# Exploring an antibody interface with a DUF2642 protein

The target, a DUF2642 domain-containing protein from an Armatimonadota bacterium: MLQGTDLIGRRVMVWSRSGSTEHRDEGVLRALAPQWVIIENDKGELMMFPTVAVRLVKVFPASEGEGR

The starting antibody Fv: VH: EVQLVESGGVVVQPGGSLRLSCAASGFTFSDFDMSWVRQAPGKGLEWVSLISSIGNFIYYADSVKGRFTISRDNSKNSLYLQMSSLRAEDTALYYCASGGEDENGNILNIMAVWGKGTTVTVSS VL: DIQMTQSPSSLSASVGDRVTITCQASQVVFFLVNWYQQKPGKAPKLLIYDADKLFTGVPSRFSGSGSGTDFTFTISSLQPEDIATYYCQQELQVPYTFGPGTKVDIK

The site combines target strands bearing charged (R11, R24, E26, K58) and hydrophobic (W15, L56) residues with loops at D42 and from F60 to G67. Binder residues are marked VH or VL; unmarked residues are the target's. Numbering is sequential along each chain.

All structures, and all verdicts on whether a mutation helps binding, are computed rather than measured. Each round modifies the best design so far, called the parent sequence.

## Round 1

Problem: VH Y59 touches F60, P61 and S63 and hydrogen-bonds to the P61 backbone; VL L32 rests against W15 and L56. How does VH Y59->F + VL L32->N fare?

Solution: It underperforms badly in silico, with no reliable binding geometry. Polar asparagine probably suits the hydrophobic patch poorly, though its effect cannot be separated from losing the tyrosine hydroxyl.

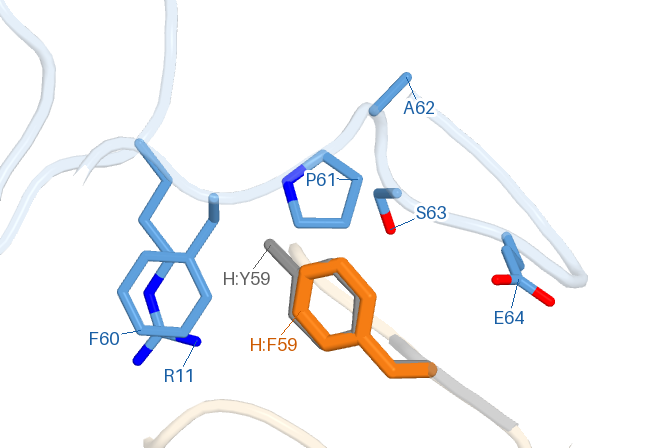
VH Y59->F near F60, P61 and S63, with the old side chain gray, the new one orange and target residues blue. Each close-up shows one of several predicted models, with close polar atoms joined by dashes; the text goes by what most predictions agree on, which may be fewer bonds.

## Round 2

Problem: VL L32 meets W15 and L56, while VL L92 grazes K58. What follows from VL L32->E + VL L92->R?

Solution: Binding is predicted to be much weaker, and the pose is uncertain. Burying glutamate against hydrophobic residues is likely costly, and arginine may repel K58.

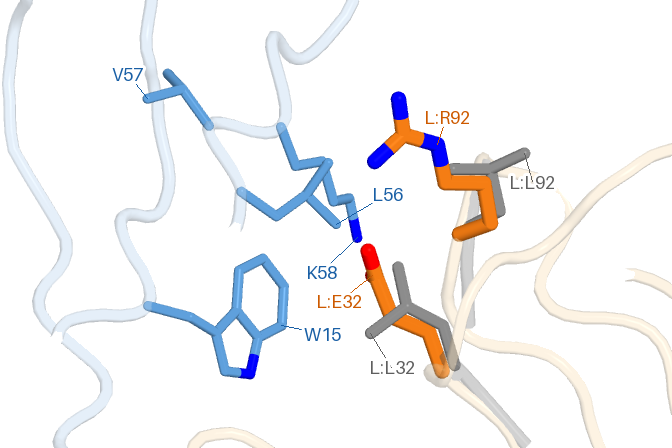
VL L32->E + VL L92->R beside W15, L56 and K58.

## Round 3

Problem: VH L50 and VH I110 lightly brush R11 and R24, respectively. What does VH L50->P + VH I110->N do?

Solution: The variant comes out far behind in the prediction and cannot be placed reliably. Such slight contacts explain little; proline may distort the antibody's own backbone.

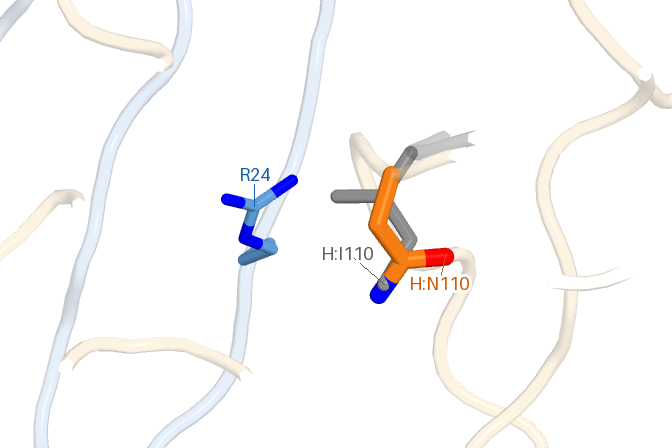
VH I110->N beside R24.

## Round 4

Problem: VH N109 hydrogen-bonds to E26, and VL Y96 to K58. How does VH N109->D + VL Y96->W compare?

Solution: It is far inferior by the score, without a dependable pose. Aspartate would put negative charge beside E26, while tryptophan lacks the hydroxyl and may crowd K58.

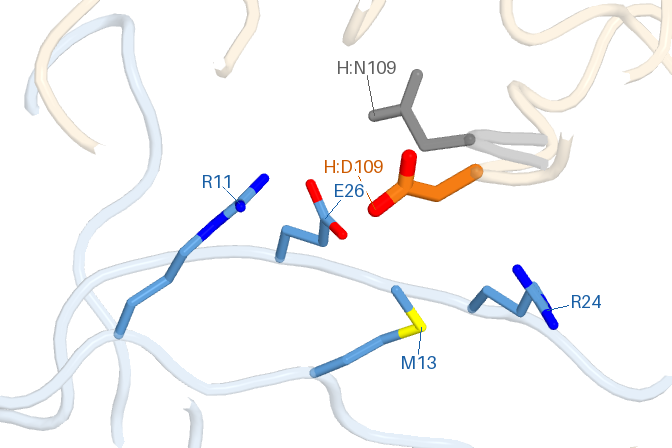
VH N109->D near R24 and E26.

## Round 5

Problem: VH Y59 contacts F60, P61 and S63, VH G100 has no lasting target contact, and VH I110 skims R24. What about VH Y59->M + VH G100->A + VH I110->L?

Solution: This outperforms the start in silico and becomes the parent sequence. Methionine lies against P61 and E64, and leucine settles onto R24. VH N56 gains hydrogen bonds to R11 and D42, and VH F57 reaches F60. Better packing may outweigh losing the tyrosine's bond to P61 and the VH D33 salt bridge to R11, but no mutation can be credited alone.

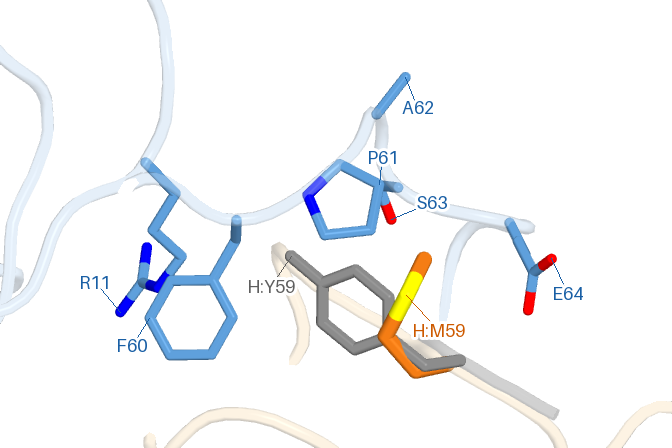
VH Y59->M near P61 and E64.

## Round 6

Problem: VH S53 hydrogen-bonds to D42, and VH L110 leans on R24. Where does VH S53->T + VH L110->I land?

Solution: Far behind the parent sequence in the prediction, with its placement unresolved. The starting design accommodated this isoleucine, so suspicion falls more on threonine, whose extra methyl may crowd the loop near D42.

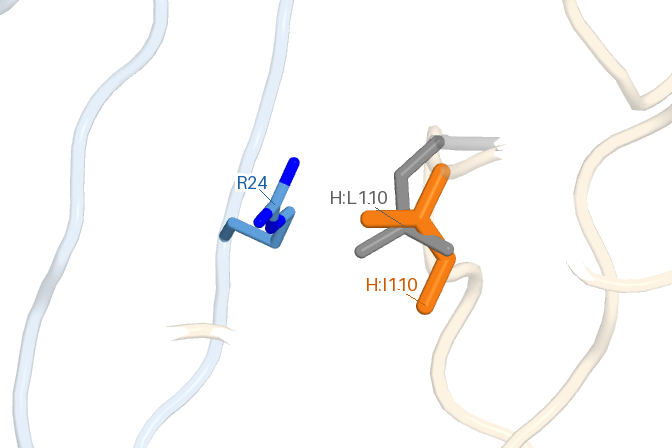
VH L110->I beside R24.

## Round 7

Problem: VH F57 lies against R11, F60 and S63, and VL V94 against P61. What is the effect of VH F57->Y + VL V94->L?

Solution: The variant is predicted to bind more tightly and becomes the parent sequence. Tyrosine retains the ring's contacts, reaches P61 and hydrogen-bonds to its backbone; the longer leucine covers F60 as well as P61. Either or both may improve the fit to this loop.

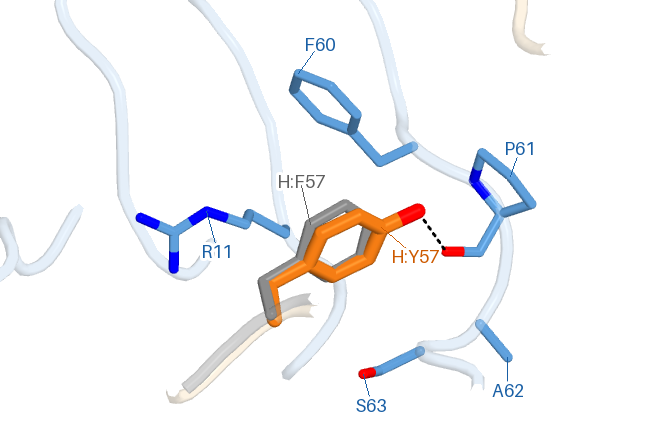
VH F57->Y among R11, F60, P61 and S63.

## Round 8

Problem: VH Y57 contacts R11, F60 and S63 and bonds to the P61 backbone; VL L92 just reaches K58. How does VH Y57->F + VL L92->M perform?

Solution: It underperforms heavily in silico, yielding no trustworthy pose. Losing the hydroxyl's hydrogen bond may contribute, but earlier designs accommodated phenylalanine here, so methionine could also matter.

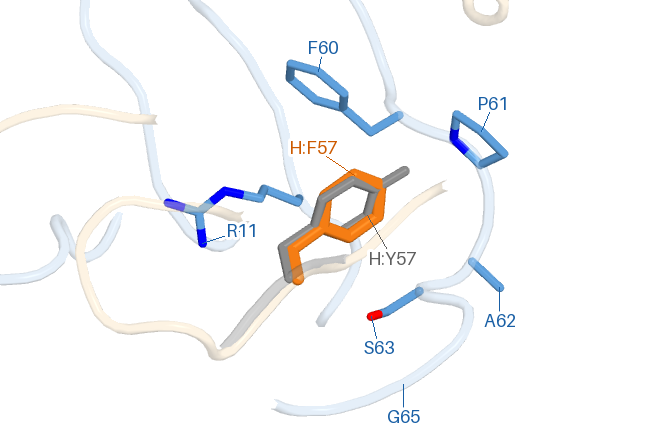
VH Y57->F near R11, F60 and P61.

## Round 9

Problem: VH I54 touches D42, VH Y57 spans R11 and the P61 loop, and VL F31 covers W15, R55 and L56. What happens with VH I54->D + VH Y57->D + VL F31->Y?

Solution: Much weaker binding is predicted, and the arrangement is uncertain. Plausibly, one aspartate repels D42 while the other sacrifices broad aromatic packing. The VL mutation's share is unknown.

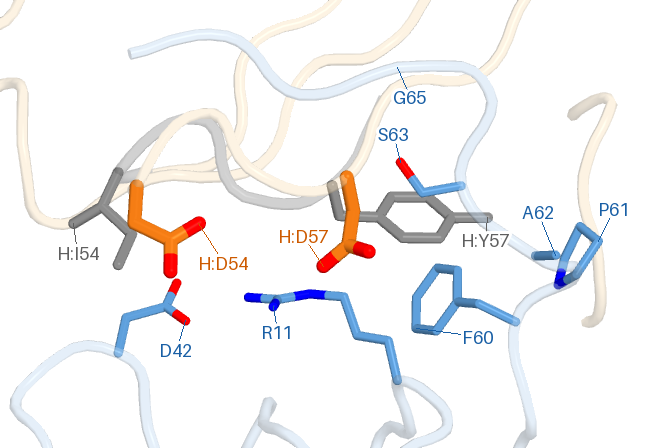
VH I54->D + VH Y57->D near R11, D42 and P61.

## Round 10

Problem: VH I54 meets D42. VH I58 bonds through its backbone to S63 and E64 and touches G65 and E66. VL E91 forms a salt bridge with R24 and a backbone hydrogen bond to K58. How does VH I54->N + VH I58->L + VL E91->R fare?

Solution: By the score it is greatly inferior, and no reliable complex emerges. Charge reversal beside R24 and K58 is the likeliest cause, though it is not isolated.

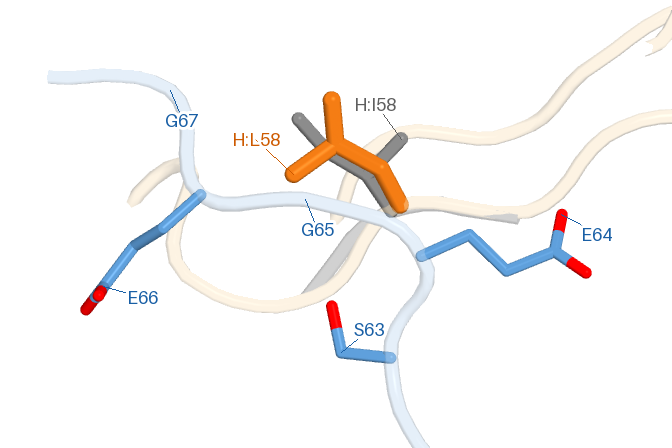
VH I58->L alongside S63 through G67.

## Round 11

Problem: VH G55 pairs backbones with G67, VH N56 hydrogen-bonds to R11 and D42, and VL E91 engages R24 and K58. What does VH G55->N + VH N56->D + VL E91->D bring?

Solution: It comes out far behind in the prediction. VL D91 keeps its predecessor's bonds and adds a salt bridge to K58, but VH N55 loses steady contact and VH D56 only grazes S63. Hydrogen bonds from VH N106 to H23 and VH N109 to R24 also vanish. The VH losses apparently outweigh the added bridge.

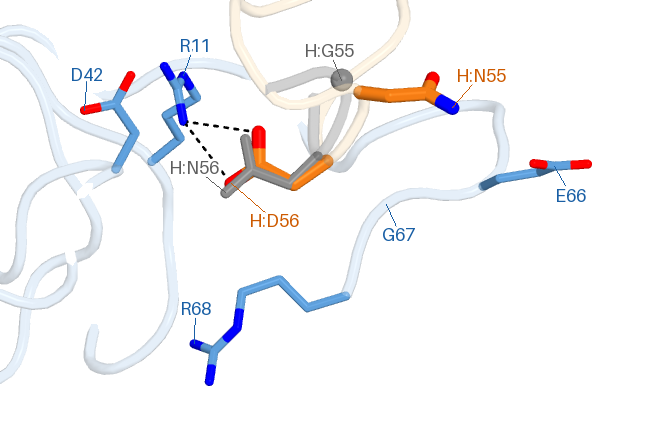
VH G55->N + VH N56->D near R11, D42 and G67.

## Round 12

Problem: VH G55 bonds to G67, VL F31 lies over W15, R55 and L56, and VL L94 meets F60 and P61. What results from VH G55->P + VL F31->N + VL L94->P?

Solution: The design is predicted to bind far more weakly. VH P55, lacking a backbone NH, merely brushes R68. VL N31 trades packing for a hydrogen bond to R55, and VL P94 retains only P61. Lost hydrophobic coverage and altered loop shape probably combine.

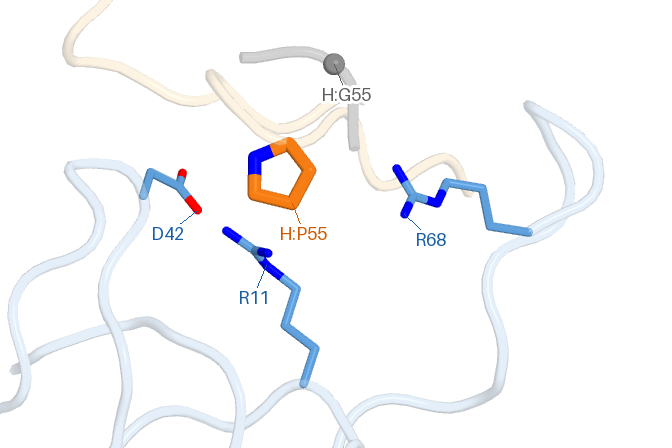
VH G55->P with R11, D42 and R68.

## Round 13

Problem: VH Y57 sits against R11 and the P61 loop, VH N106 hydrogen-bonds to H23, and VL D50 bonds to W15 and R24. How does VH Y57->K + VH N106->L + VL D50->E compare?

Solution: In silico, it underperforms by a wide margin. Lysine touches only R11 and F60, leucine meets H23 without a hydrogen bond, and glutamate preserves the aspartate's contacts. Other VH hydrogen bonds to R11, R24 and D42 disappear. Replacing a ring with positive charge beside R11 may unsettle this network.

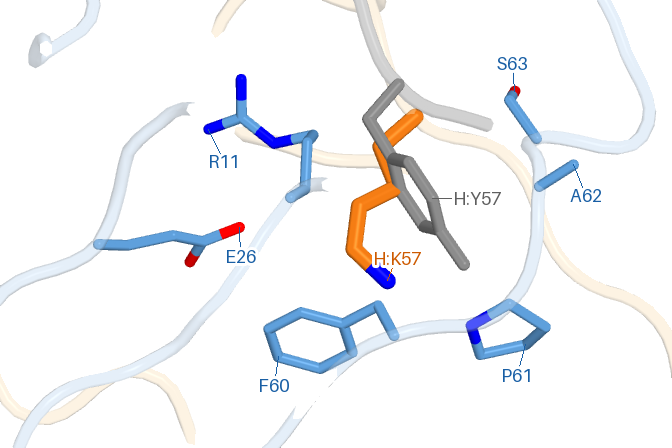
VH Y57->K near R11, F60 and P61.

## Round 14

Problem: VH G55 pairs with G67, while VH I107 skims R24 and VH L110 presses against it. What about VH G55->L + VH I107->Y + VH L110->T?

Solution: This combination is far inferior by the score. Leucine touches V28 instead of bonding to G67, tyrosine and threonine scarcely reach R24, and VH N56 loses its bonds to R11 and D42. The loop may need glycine's flexibility to position that asparagine.

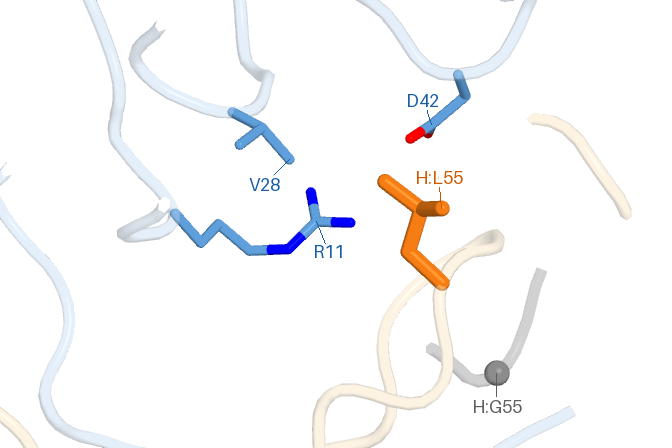
VH G55->L with R11, V28 and D42.

## Round 15

Problem: VH L110 rests on R24, and VL F30 on L56. What is the effect of VH L110->V + VL F30->S?

Solution: The prediction is roughly a tie, and the parent sequence is retained. Both smaller residues keep only glancing contact with their partners, suggesting that close packing at these positions contributes little.

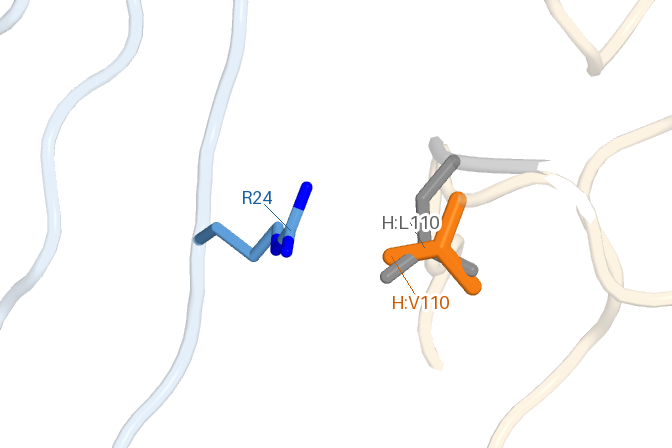
VH L110->V beside R24.

## Round 16

Problem: VH E101 and VH E103 lack persistent target contacts, while VL F30 touches L56. How does VH E101->Y + VH E103->D + VL F30->L perform?

Solution: Predicted binding is much weaker. Leucine still meets L56, but VH N56 loses its bond to D42 and VL K53 its packing against E22. Contacts at the mutated positions do not explain this; an indirect change in loop shape is possible.

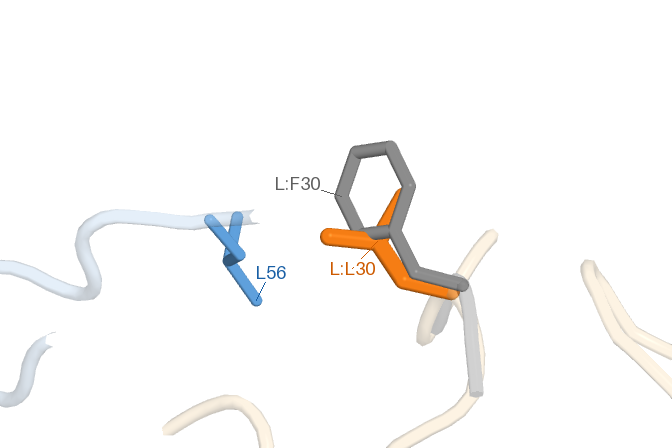
VL F30->L beside L56.

## Round 17

Problem: VH S53 hydrogen-bonds to D42, and VH Y57 contacts R11, F60, P61 and S63. Where does VH S53->K + VH Y57->V land?

Solution: It falls far behind in the prediction. Lysine forms a salt bridge with D42, but valine reaches only R11, VH N56 loses its bonds to R11 and D42, and VH L108 leaves R24. The charge pair seems unable to repay these losses.

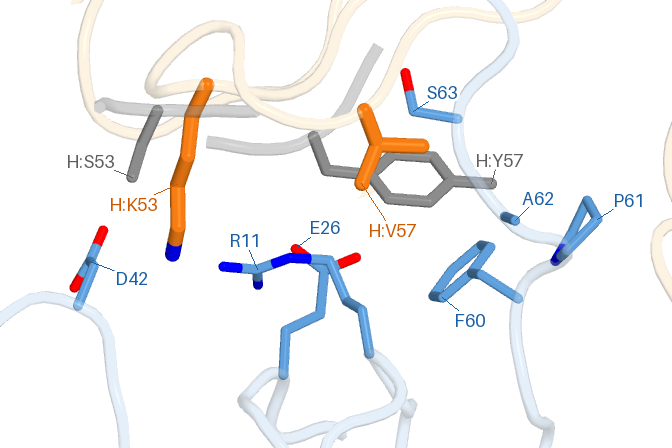
VH S53->K + VH Y57->V near R11, D42 and F60.

## Round 18

Problem: VH S53 bonds to D42, VH I58 runs along S63 through E66, and VH M59 touches P61 and E64. What follows from VH S53->N + VH I58->G + VH M59->K?

Solution: It substantially underperforms in silico. Asparagine hardly reaches D42 and glycine holds no steady contact, although lysine touches P61 and bonds to the A62 backbone. VH Y60 also loses its backbone bond to E64. Glycine may leave this strand too flexible to pair with the target.

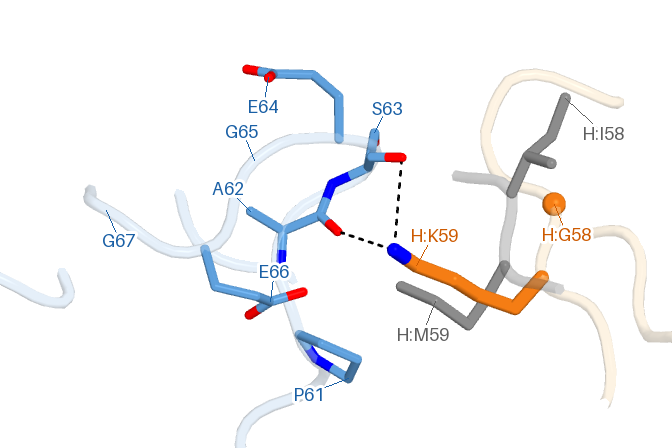
VH I58->G + VH M59->K alongside P61 through G67.

## What the predictions favor

The best design overall comes from round 7: VH: EVQLVESGGVVVQPGGSLRLSCAASGFTFSDFDMSWVRQAPGKGLEWVSLISSIGNYIMYADSVKGRFTISRDNSKNSLYLQMSSLRAEDTALYYCASGAEDENGNILNLMAVWGKGTTVTVSS VL: DIQMTQSPSSLSASVGDRVTITCQASQVVFFLVNWYQQKPGKAPKLLIYDADKLFTGVPSRFSGSGSGTDFTFTISSLQPEDIATYYCQQELQLPYTFGPGTKVDIK

It carries VH F57->Y + VH Y59->M + VH G100->A + VH I110->L + VL V94->L. It is far superior to the start by the score, and its interface is modelled with confidence.

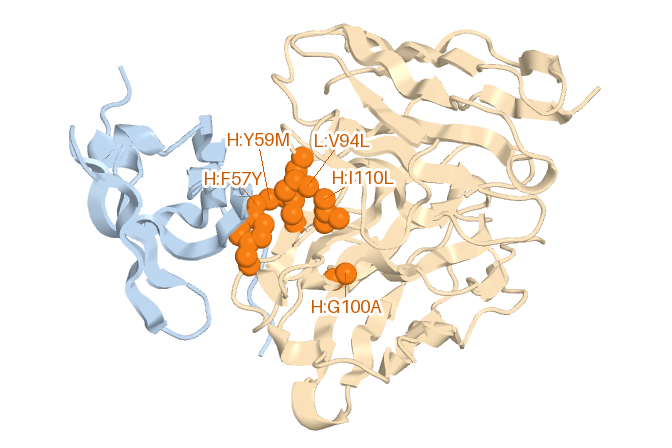
The final complex, with the target pale blue, the binder pale orange and side chains that differ from the start as orange spheres.

Because mutations came in groups, preferences at single positions are inferences. Around F60 and P61, the predictions favor an aromatic hydrogen-bond donor, VH Y57, supported by hydrophobic VH M59 and VL L94. Nearby, they favor small polar VH S53 and neutral VH N56 facing D42, with VH G55 and VH I58 offering backbone bonds to the target loop.

On the strands, they favor hydrophobic VL F31 and VL L32 over W15 and L56, acidic VL D50 and VL E91 beside R24, and neutral hydrogen-bonding partners for E26 (VH N109) and K58 (VL Y96). VL F30 and VH L110 appear more forgiving, accepting serine and valine together.

The predictions argue against placing like charges together, putting polar residues on the core of the hydrophobic patch, and replacing VH G55 or the VH Y57 ring. They do not favor gaining a salt bridge at the expense of the surrounding hydrogen bonds and packing.